Side-chain replacements in a nanobody directed at an acyl carrier protein

The target was an acyl carrier protein from Lactobacillaceae, a small protein that carries growing fatty acid chains.

Target sequence: MTRAEIFDKIADIIADRFETDRDQINEQLNFKKDLDADSIDFVEFVLELEDTFNAEISDEDAEKLMTVGEVVDYIVAHQTEDK

Starting nanobody sequence: EVQLVESGGGLVQAGDSLRLSCTASGRIDSRDPMAWFRQAPGKEREFVSVIYRRLSGTDYADSVRGRFSISADSAKNTVYLQMNSLKPEDTAVYYCAVDTNPYYRGYLSESAYDHWGQGTQVTVSS

This is the structural model for those sequences.
Amino acid sequence: MTRAEIFDKIADIIADRFETDRDQINEQLNFKKDLDADSIDFVEFVLELEDTFNAEISDEDAEKLMTVGEVVDYIVAHQTEDK
Amino acid sequence: EVQLVESGGGLVQAGDSLRLSCTASGRIDSRDPMAWFRQAPGKEREFVSVIYRRLSGTDYADSVRGRFSISADSAKNTVYLQMNSLKPEDTAVYYCAVDTNPYYRGYLSESAYDHWGQGTQVTVSS
């Protein structure tokens, strides 16, 4: 998947989960500061990312992902080829 | 197939504490939510608490928030519900549940969970 495609999928997930307008989602968006995500919101988001992208995101790595752009970069760097 | 066995129920007085355990007989993925529900006589089964064993993700029904605490021991395939400051209105059969094919949404709904224990009775007398 291209970086643009990865961003679009992540943004769609965020818009749906956090009831946020798609056009307000950019790479600088912060999950805790801008979306007021609690622990259950964040863990469910991470798990949906794992399923969507067929990825394994350790708790240690997930705890470092503060913004949408960081998540996109992480997925780009760790993606397996779709089959 | 996953089987869930609850234990720790009993008869206690108002203000007492009780700890429930739920042990799975099969391997449960750390990404699968596990929950406690309860059903009081004449009432619908209601959500109590949920845990993901990832990222310390937990939630509670408002009626128990601050009194109950959910935790897990992944090595023992066990989830616990610590119930403090128990009230007569906490009297119910408590059920453990897991969703082994999660969509990571709707964890408050009993329909989200595909495996259930037999339940353990908790009775709180005044």
């Amino acid at each position: 998947m291209t970086r643009a495609e990865i961003f679009d999928k992540i943004a769609d997930i965020i818009a749906d989960r956090f009831e946020t307008d798609r056009d307000q989602i950019n790479e600088q968006l912060n999950f805790k500061k801008d979306l007021d995500a609690d622990s259950i919101d964040f863990v469910e988001f991470v798990l949906e990312l794992e399923d969507t992208f067929n990825a394994e995101i350790s708790d240690e790595d997930a705890e470092k992902l503060m913004t949408v752009g960081e998540v996109v970069d992480y997925i780009v760097a760790h993606q397996t080829e779709d089959k | 197939e996953v089987q869930l066995v609850e234990s720790g129920g009993g008869l206690v007085q108002a203000g007492d504490s009780l700890r429930l355990s739920c042990t799975a007989s099969g391997r449960i993925d750390s990404r699968d939510p596990m929950a406690w529900f309860r059903q009081a006589p004449g009432k619908e089964r209601e959500f109590v608490s949920v845990i993901y064993r990832r990222l310390s993700g937990t939630d509670y029904a408002d009626s128990v928030r601050g009194r109950f605490s959910i935790s897990a021991d992944s090595a023992k395939n066990t989830v616990y519900l610590q119930m403090n400051s128990l009230k007569p209105e906490d009297t119910a059969v408590y059920y453990c549940a897991v969703d082994t094919n999660p969509y990571y949404r709707g964890y408050l709904s009993e329909s989200a969970y595909d495996h259930w224990g037999q339940g353990t009775q908790v009775t709180v007398s005044s």

The site was largely helical, with hydrophobic target residues I40, F42, V43, V46 and L47 among acidic ones, including D16, E44, E48, E50, D51 and D59. Numbering is sequential along each chain, not by an antibody scheme. All structures and binding outcomes were computed rather than measured. Each design was made from the baseline, the best design up to that point, and compared with it.

Y52N replaced a CDR2 tyrosine that lay against target I40, V43, E44 and L47 and hydrogen-bonded to E44. Weaker binding was computed. Asparagine retained only V43, suggesting that it was too short and polar to cover this surface.

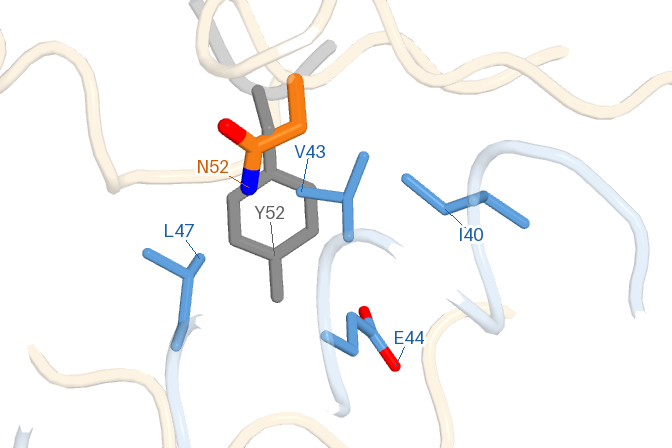
Y52N near target I40, V43, E44 and L47, with the old side chain gray, the new one orange and target residues blue. Each close-up shows one of several predicted models, with close polar atoms joined by dashes; the text follows the consensus of the predictions, so the two can differ.

P102I replaced a CDR3 proline that had no stable target contact. Predicted binding was judged equivalent, and the replacement was not kept. Isoleucine only grazed target D51, apparently adding little.

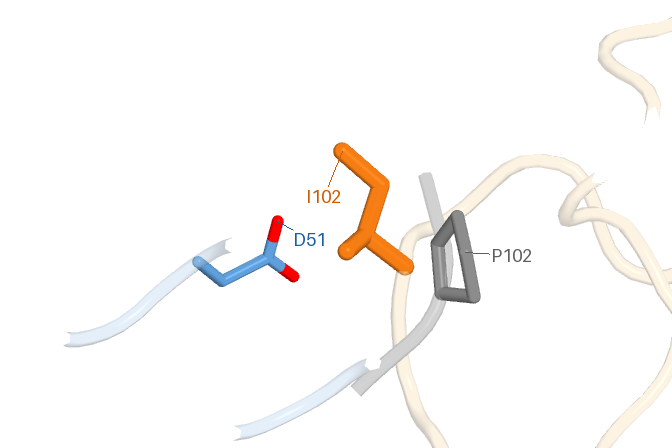
P102I beside target D51.

M34I, in CDR1, was combined with D59N, in CDR2. Binder M34 made no consistent contact, and binder D59 brushed target I40. Engagement was predicted to be enhanced, and the pair entered the baseline. Contacts at both positions were unchanged. Removing a negative charge near an acidic target may have helped, but neither replacement was tested alone.

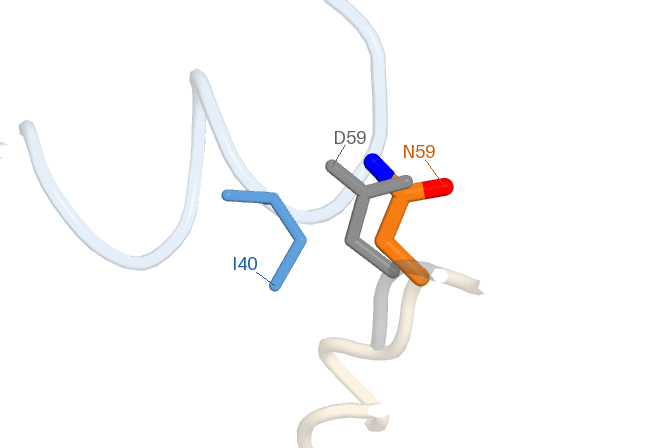
Binder replacement D59N beside target I40.

Y52F and Y103L together replaced the tyrosine hydrogen-bonded to target E44 and a CDR3 tyrosine without lasting contacts. The computed result was weaker binding. F52 preserved the packing but lacked the hydrogen bond, while L103 grazed target R17. The missing hydroxyl was a plausible cause, although Y103L could have contributed.

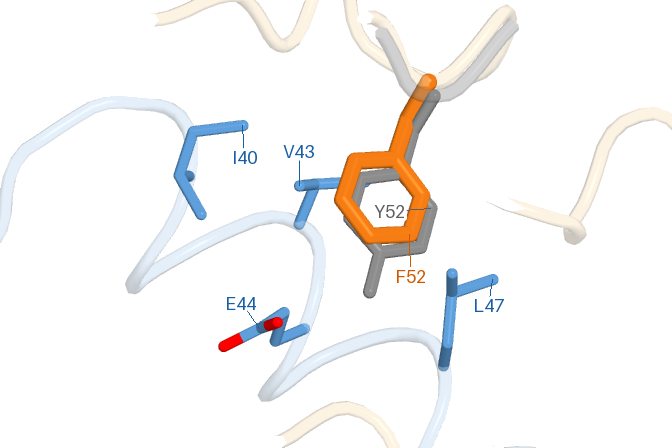
Y52F with target I40, V43, E44 and L47.

R54Y and R105N replaced two arginines. R54, in CDR2, formed salt bridges with target E50 and D59, contacted L47 and hydrogen-bonded to the I57 backbone. R105, in CDR3, paired with target D16 and E48 while lying against the like-charged R17. Predicted binding was judged worse. Y54 kept the backbone bond and lay against target V46, L47, I57 and D59, whereas N105 barely reached E44. Losing the salt bridges at both positions probably outweighed the added packing.

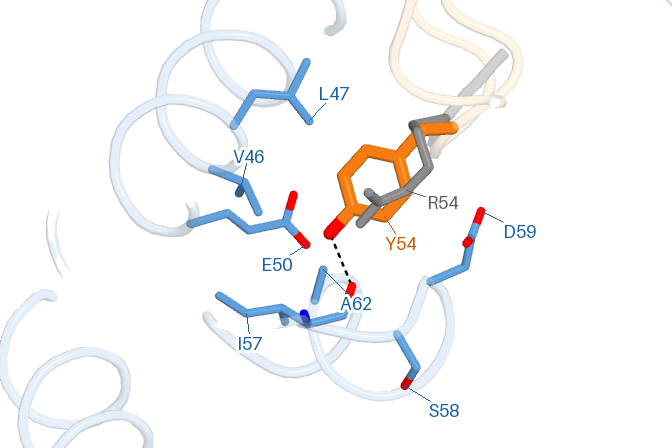
R54Y with target V46, L47, E50, I57 and D59.

Y104L replaced a CDR3 tyrosine that rested on target E44, L47, E48 and D51, with its backbone hydrogen-bonded to R17. Engagement was expected to be impaired. Leucine kept the backbone bond but lost E44 and D51, and binder R105 lost its salt bridge to E48. The broad ring may have both covered the helix and positioned its neighbor.

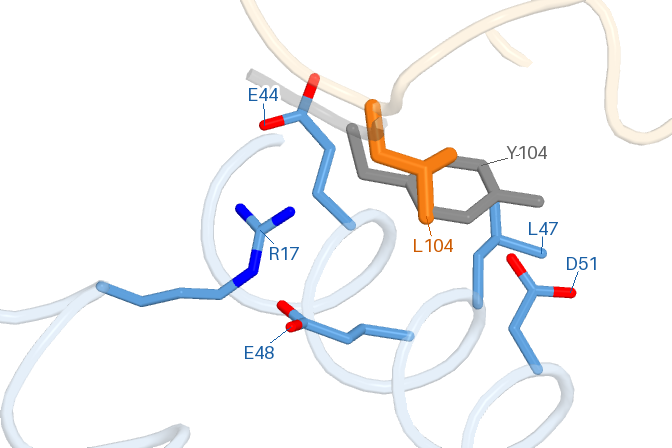
Y104L with target R17, E44, L47, E48 and D51.

G57A added a methyl group in CDR2, where glycine lightly touched target S39, I40 and V43. Tighter binding was computed, and this design became the baseline. Alanine packed against all three residues, probably filling a small gap.

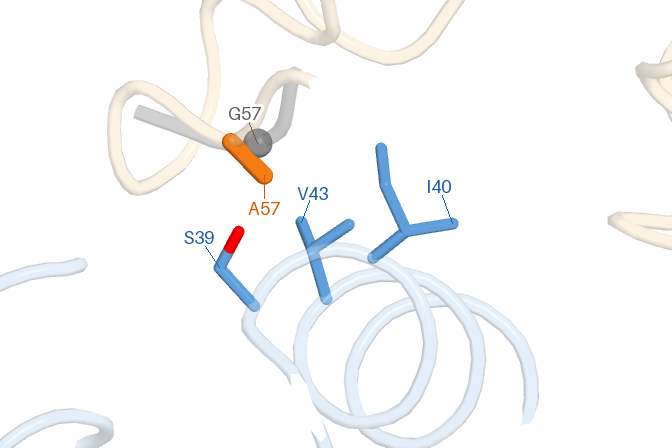
G57A with target S39, I40 and V43.

A57Y placed an aromatic ring at the same position, where alanine sat against target S39, I40 and V43. Predicted binding was judged far worse, and the complex could not be modelled reliably. The space apparently accommodated a methyl group but not a ring.

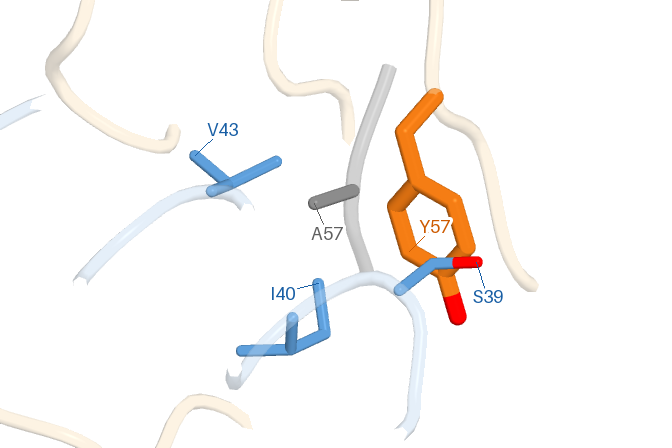
A57Y with target S39, I40 and V43.

L55Y and T58E were introduced together in CDR2. L55 contacted target F42, V43, V46, D59, A62 and E63, and its backbone hydrogen-bonded to D59. The T58 backbone bonded to target S39. Engagement was predicted to be severely impaired. Y55 gained hydrogen bonds to target E50 and the I57 backbone but lost F42, E63 and the D59 bond. E58 lost the S39 bond and only brushed I40. Either a poorly fitting ring or the added negative charge could have been responsible.

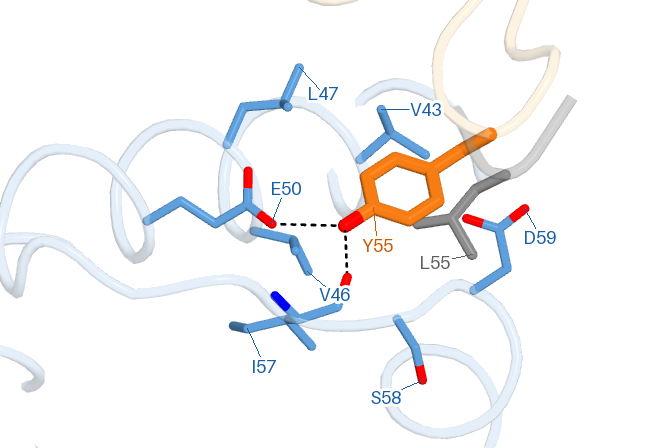
L55Y with target V43, V46, L47, E50, I57 and D59.

R54N alone replaced the arginine bridging target E50 and D59. Much weaker binding was computed. Asparagine barely reached target L47 and D59, and neighboring binder L55 lost F42, E63 and its backbone bond to D59. The long, charged side chain therefore seemed to help seat this part of the loop.

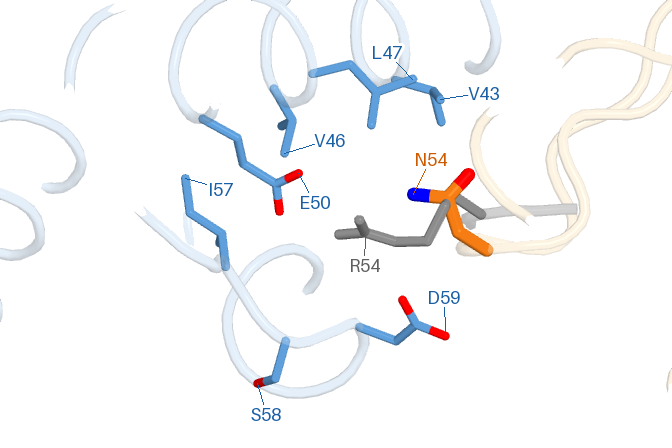
R54N with target L47, E50, I57 and D59.

P102G removed the CDR3 proline ring, which had no persistent target contact. Predicted binding was judged better, and the replacement joined the baseline. Glycine only grazed target D51, and binder Y104 lost its packing on E48, so contacts did not explain the gain. Because isoleucine had made no difference, the backbone freedom particular to glycine was a possible reason.

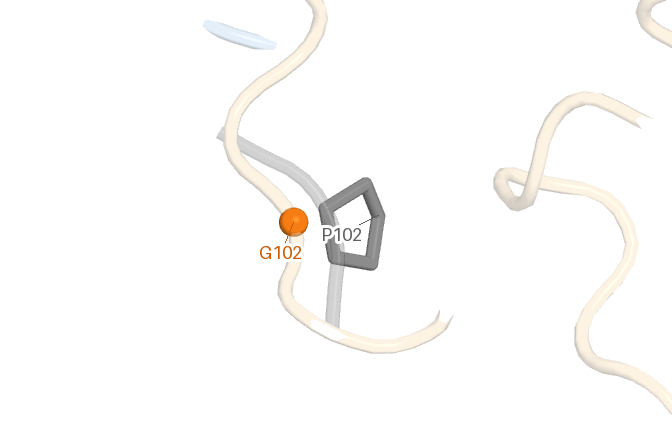
P102G, with no target residue close enough to be drawn.

L55I substituted an isomer for the leucine lying among target F42, V43, V46, D59, A62 and E63. Engagement was expected to be greatly impaired. Isoleucine kept the backbone bond to D59 but lost F42 and E63, as tyrosine had. Branching next to the backbone probably gave it the wrong shape for this pocket.

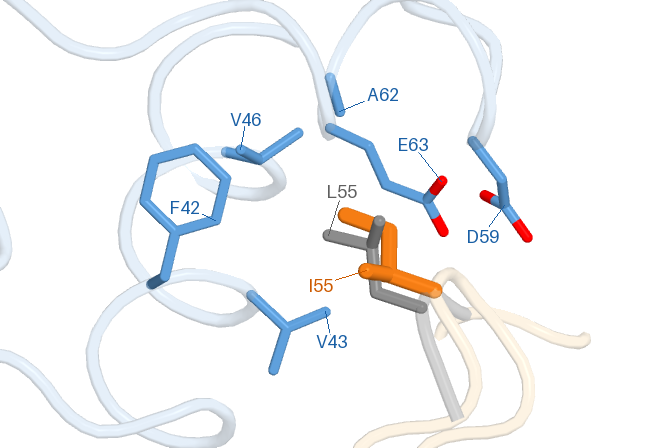
L55I with target F42, V43, V46, D59, A62 and E63.

L55M put an unbranched side chain in place of the same leucine, between target F42, V43 and A62. Computed binding was essentially unaltered, and leucine was retained. Methionine lost target V46 but preserved the other contacts, including F42 and E63. Its flexibility presumably allowed a reach that isoleucine and tyrosine could not match.

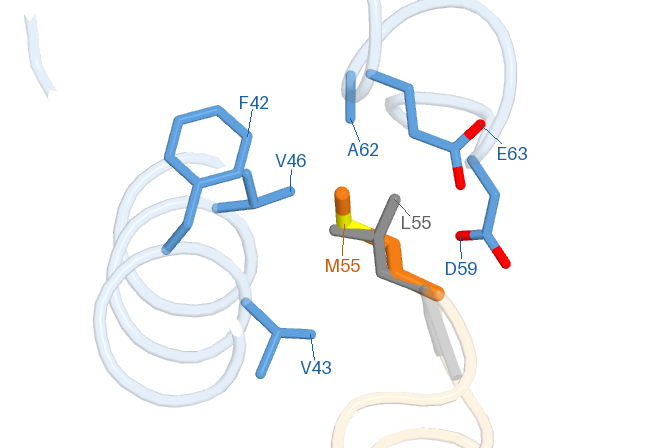
L55M with target F42, V43, V46, D59, A62 and E63.

R54M replaced the arginine paired with target E50 and D59 with a long, neutral residue. Predicted binding was judged worse. Methionine lay on target V43 and L47 but formed neither the salt bridges nor the I57 backbone bond. Binder R31, in CDR1, picked up that bond while losing a salt bridge to target D51. The penalty was smaller than with asparagine, suggesting that length and packing partly compensated for the missing charge.

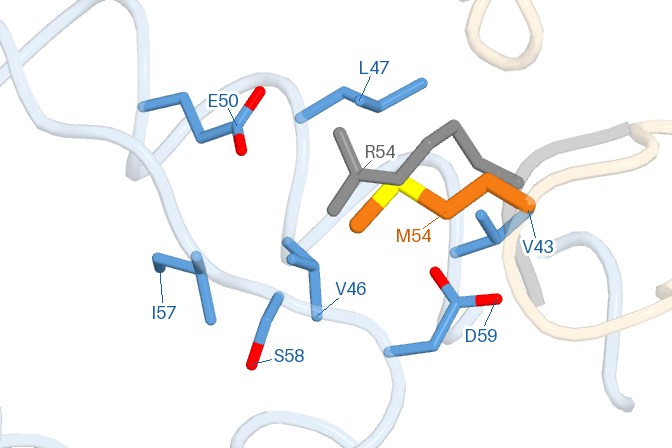
R54M with target V43, L47, E50, I57 and D59.

Y52F was combined with G102R, replacing the tyrosine bonded to target E44 and the glycine that grazed D51. Engagement was predicted to be strongly impaired. F52 again lacked the hydrogen bond, and R102 formed no salt bridge, merely brushing D51. Binder Y104 gained contacts with target E48 and D51. The lost hydroxyl and reduced loop freedom may both have mattered, but their effects were not separated.

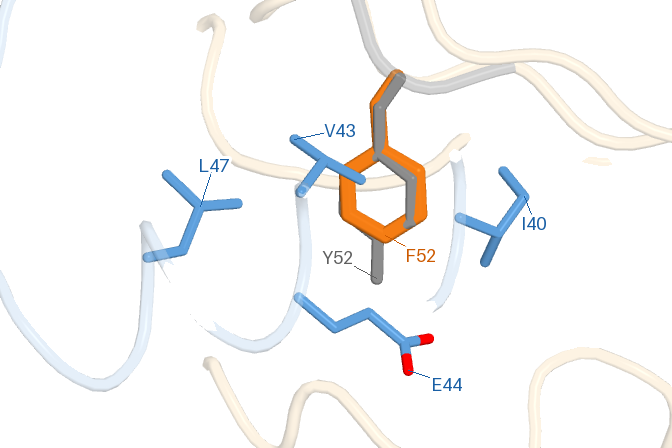
Y52F among target I40, V43, E44 and L47.

R105E and Y107F altered CDR3, where R105 paired with target D16 and E48 and Y107 rested on I40. Weaker binding was computed. F107 preserved the I40 contact, whereas E105 lost both salt bridges and only grazed target R17 and E44. Charge reversal beside acidic residues was the likelier cause, although it was not isolated.

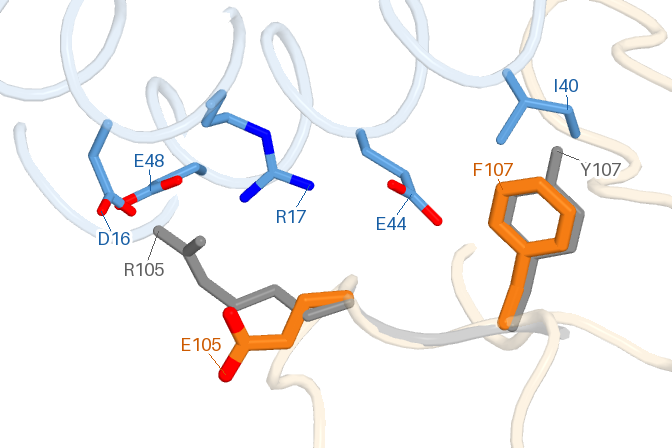
R105E and Y107F with target D16, R17, I40, E44 and E48.

Y52F and L55I together replaced the tyrosine bonded to target E44 and the leucine reaching F42 and E63. Predicted binding was judged far worse, and no reliable binding arrangement emerged. L55I alone had carried a large penalty, so the share due to Y52F remained unknown.

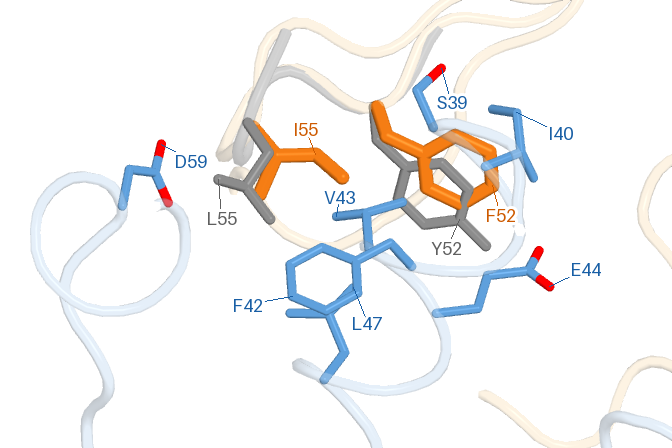
L55I and Y52F laid onto the baseline pose, with target I40, F42, V43, E44, L47 and D59.

The best design overall carried M34I, G57A, D59N and P102G. Its interface was modelled with confidence, and its predicted binding was far better than that of the starting nanobody.

Final nanobody sequence: EVQLVESGGGLVQAGDSLRLSCTASGRIDSRDPIAWFRQAPGKEREFVSVIYRRLSATNYADSVRGRFSISADSAKNTVYLQMNSLKPEDTAVYYCAVDTNGYYRGYLSESAYDHWGQGTQVTVSS

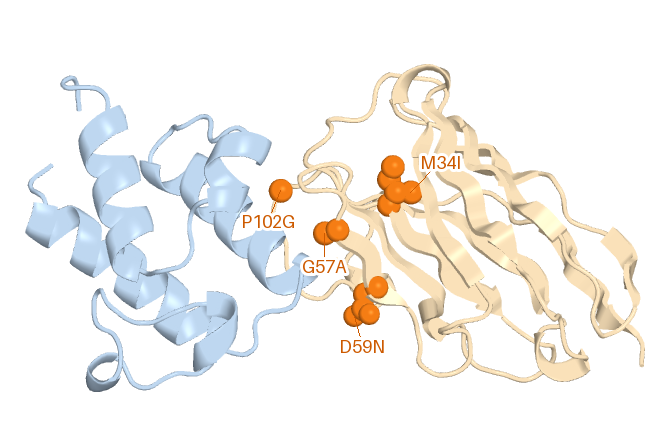
The final complex, with the target pale blue, the binder pale orange and side chains that differ from the start as orange spheres.

For this target, the predictions favored closely fitted hydrophobic contacts bordered by positive charges. In CDR2, they favored tyrosine at binder position 52 to cover target I40, V43 and L47 and bond to E44, and arginine at 54 to pair with E50 and D59. Binder position 55 suited leucine or methionine reaching target F42, and 57 suited alanine against S39, I40 and V43. In CDR3, they favored glycine at 102, tyrosine at 104 and, on evidence from paired replacements only, arginine at 105 beside target D16 and E48. Binder R31, V50 and Y107 added contacts with target L47 or I40, but their individual importance was untested. The predictions argued against smaller side chains at binder positions 52 and 104, isoleucine and probably tyrosine at 55, a bulky ring at 57, and neutral or acidic replacements for the arginines facing the target's carboxylates.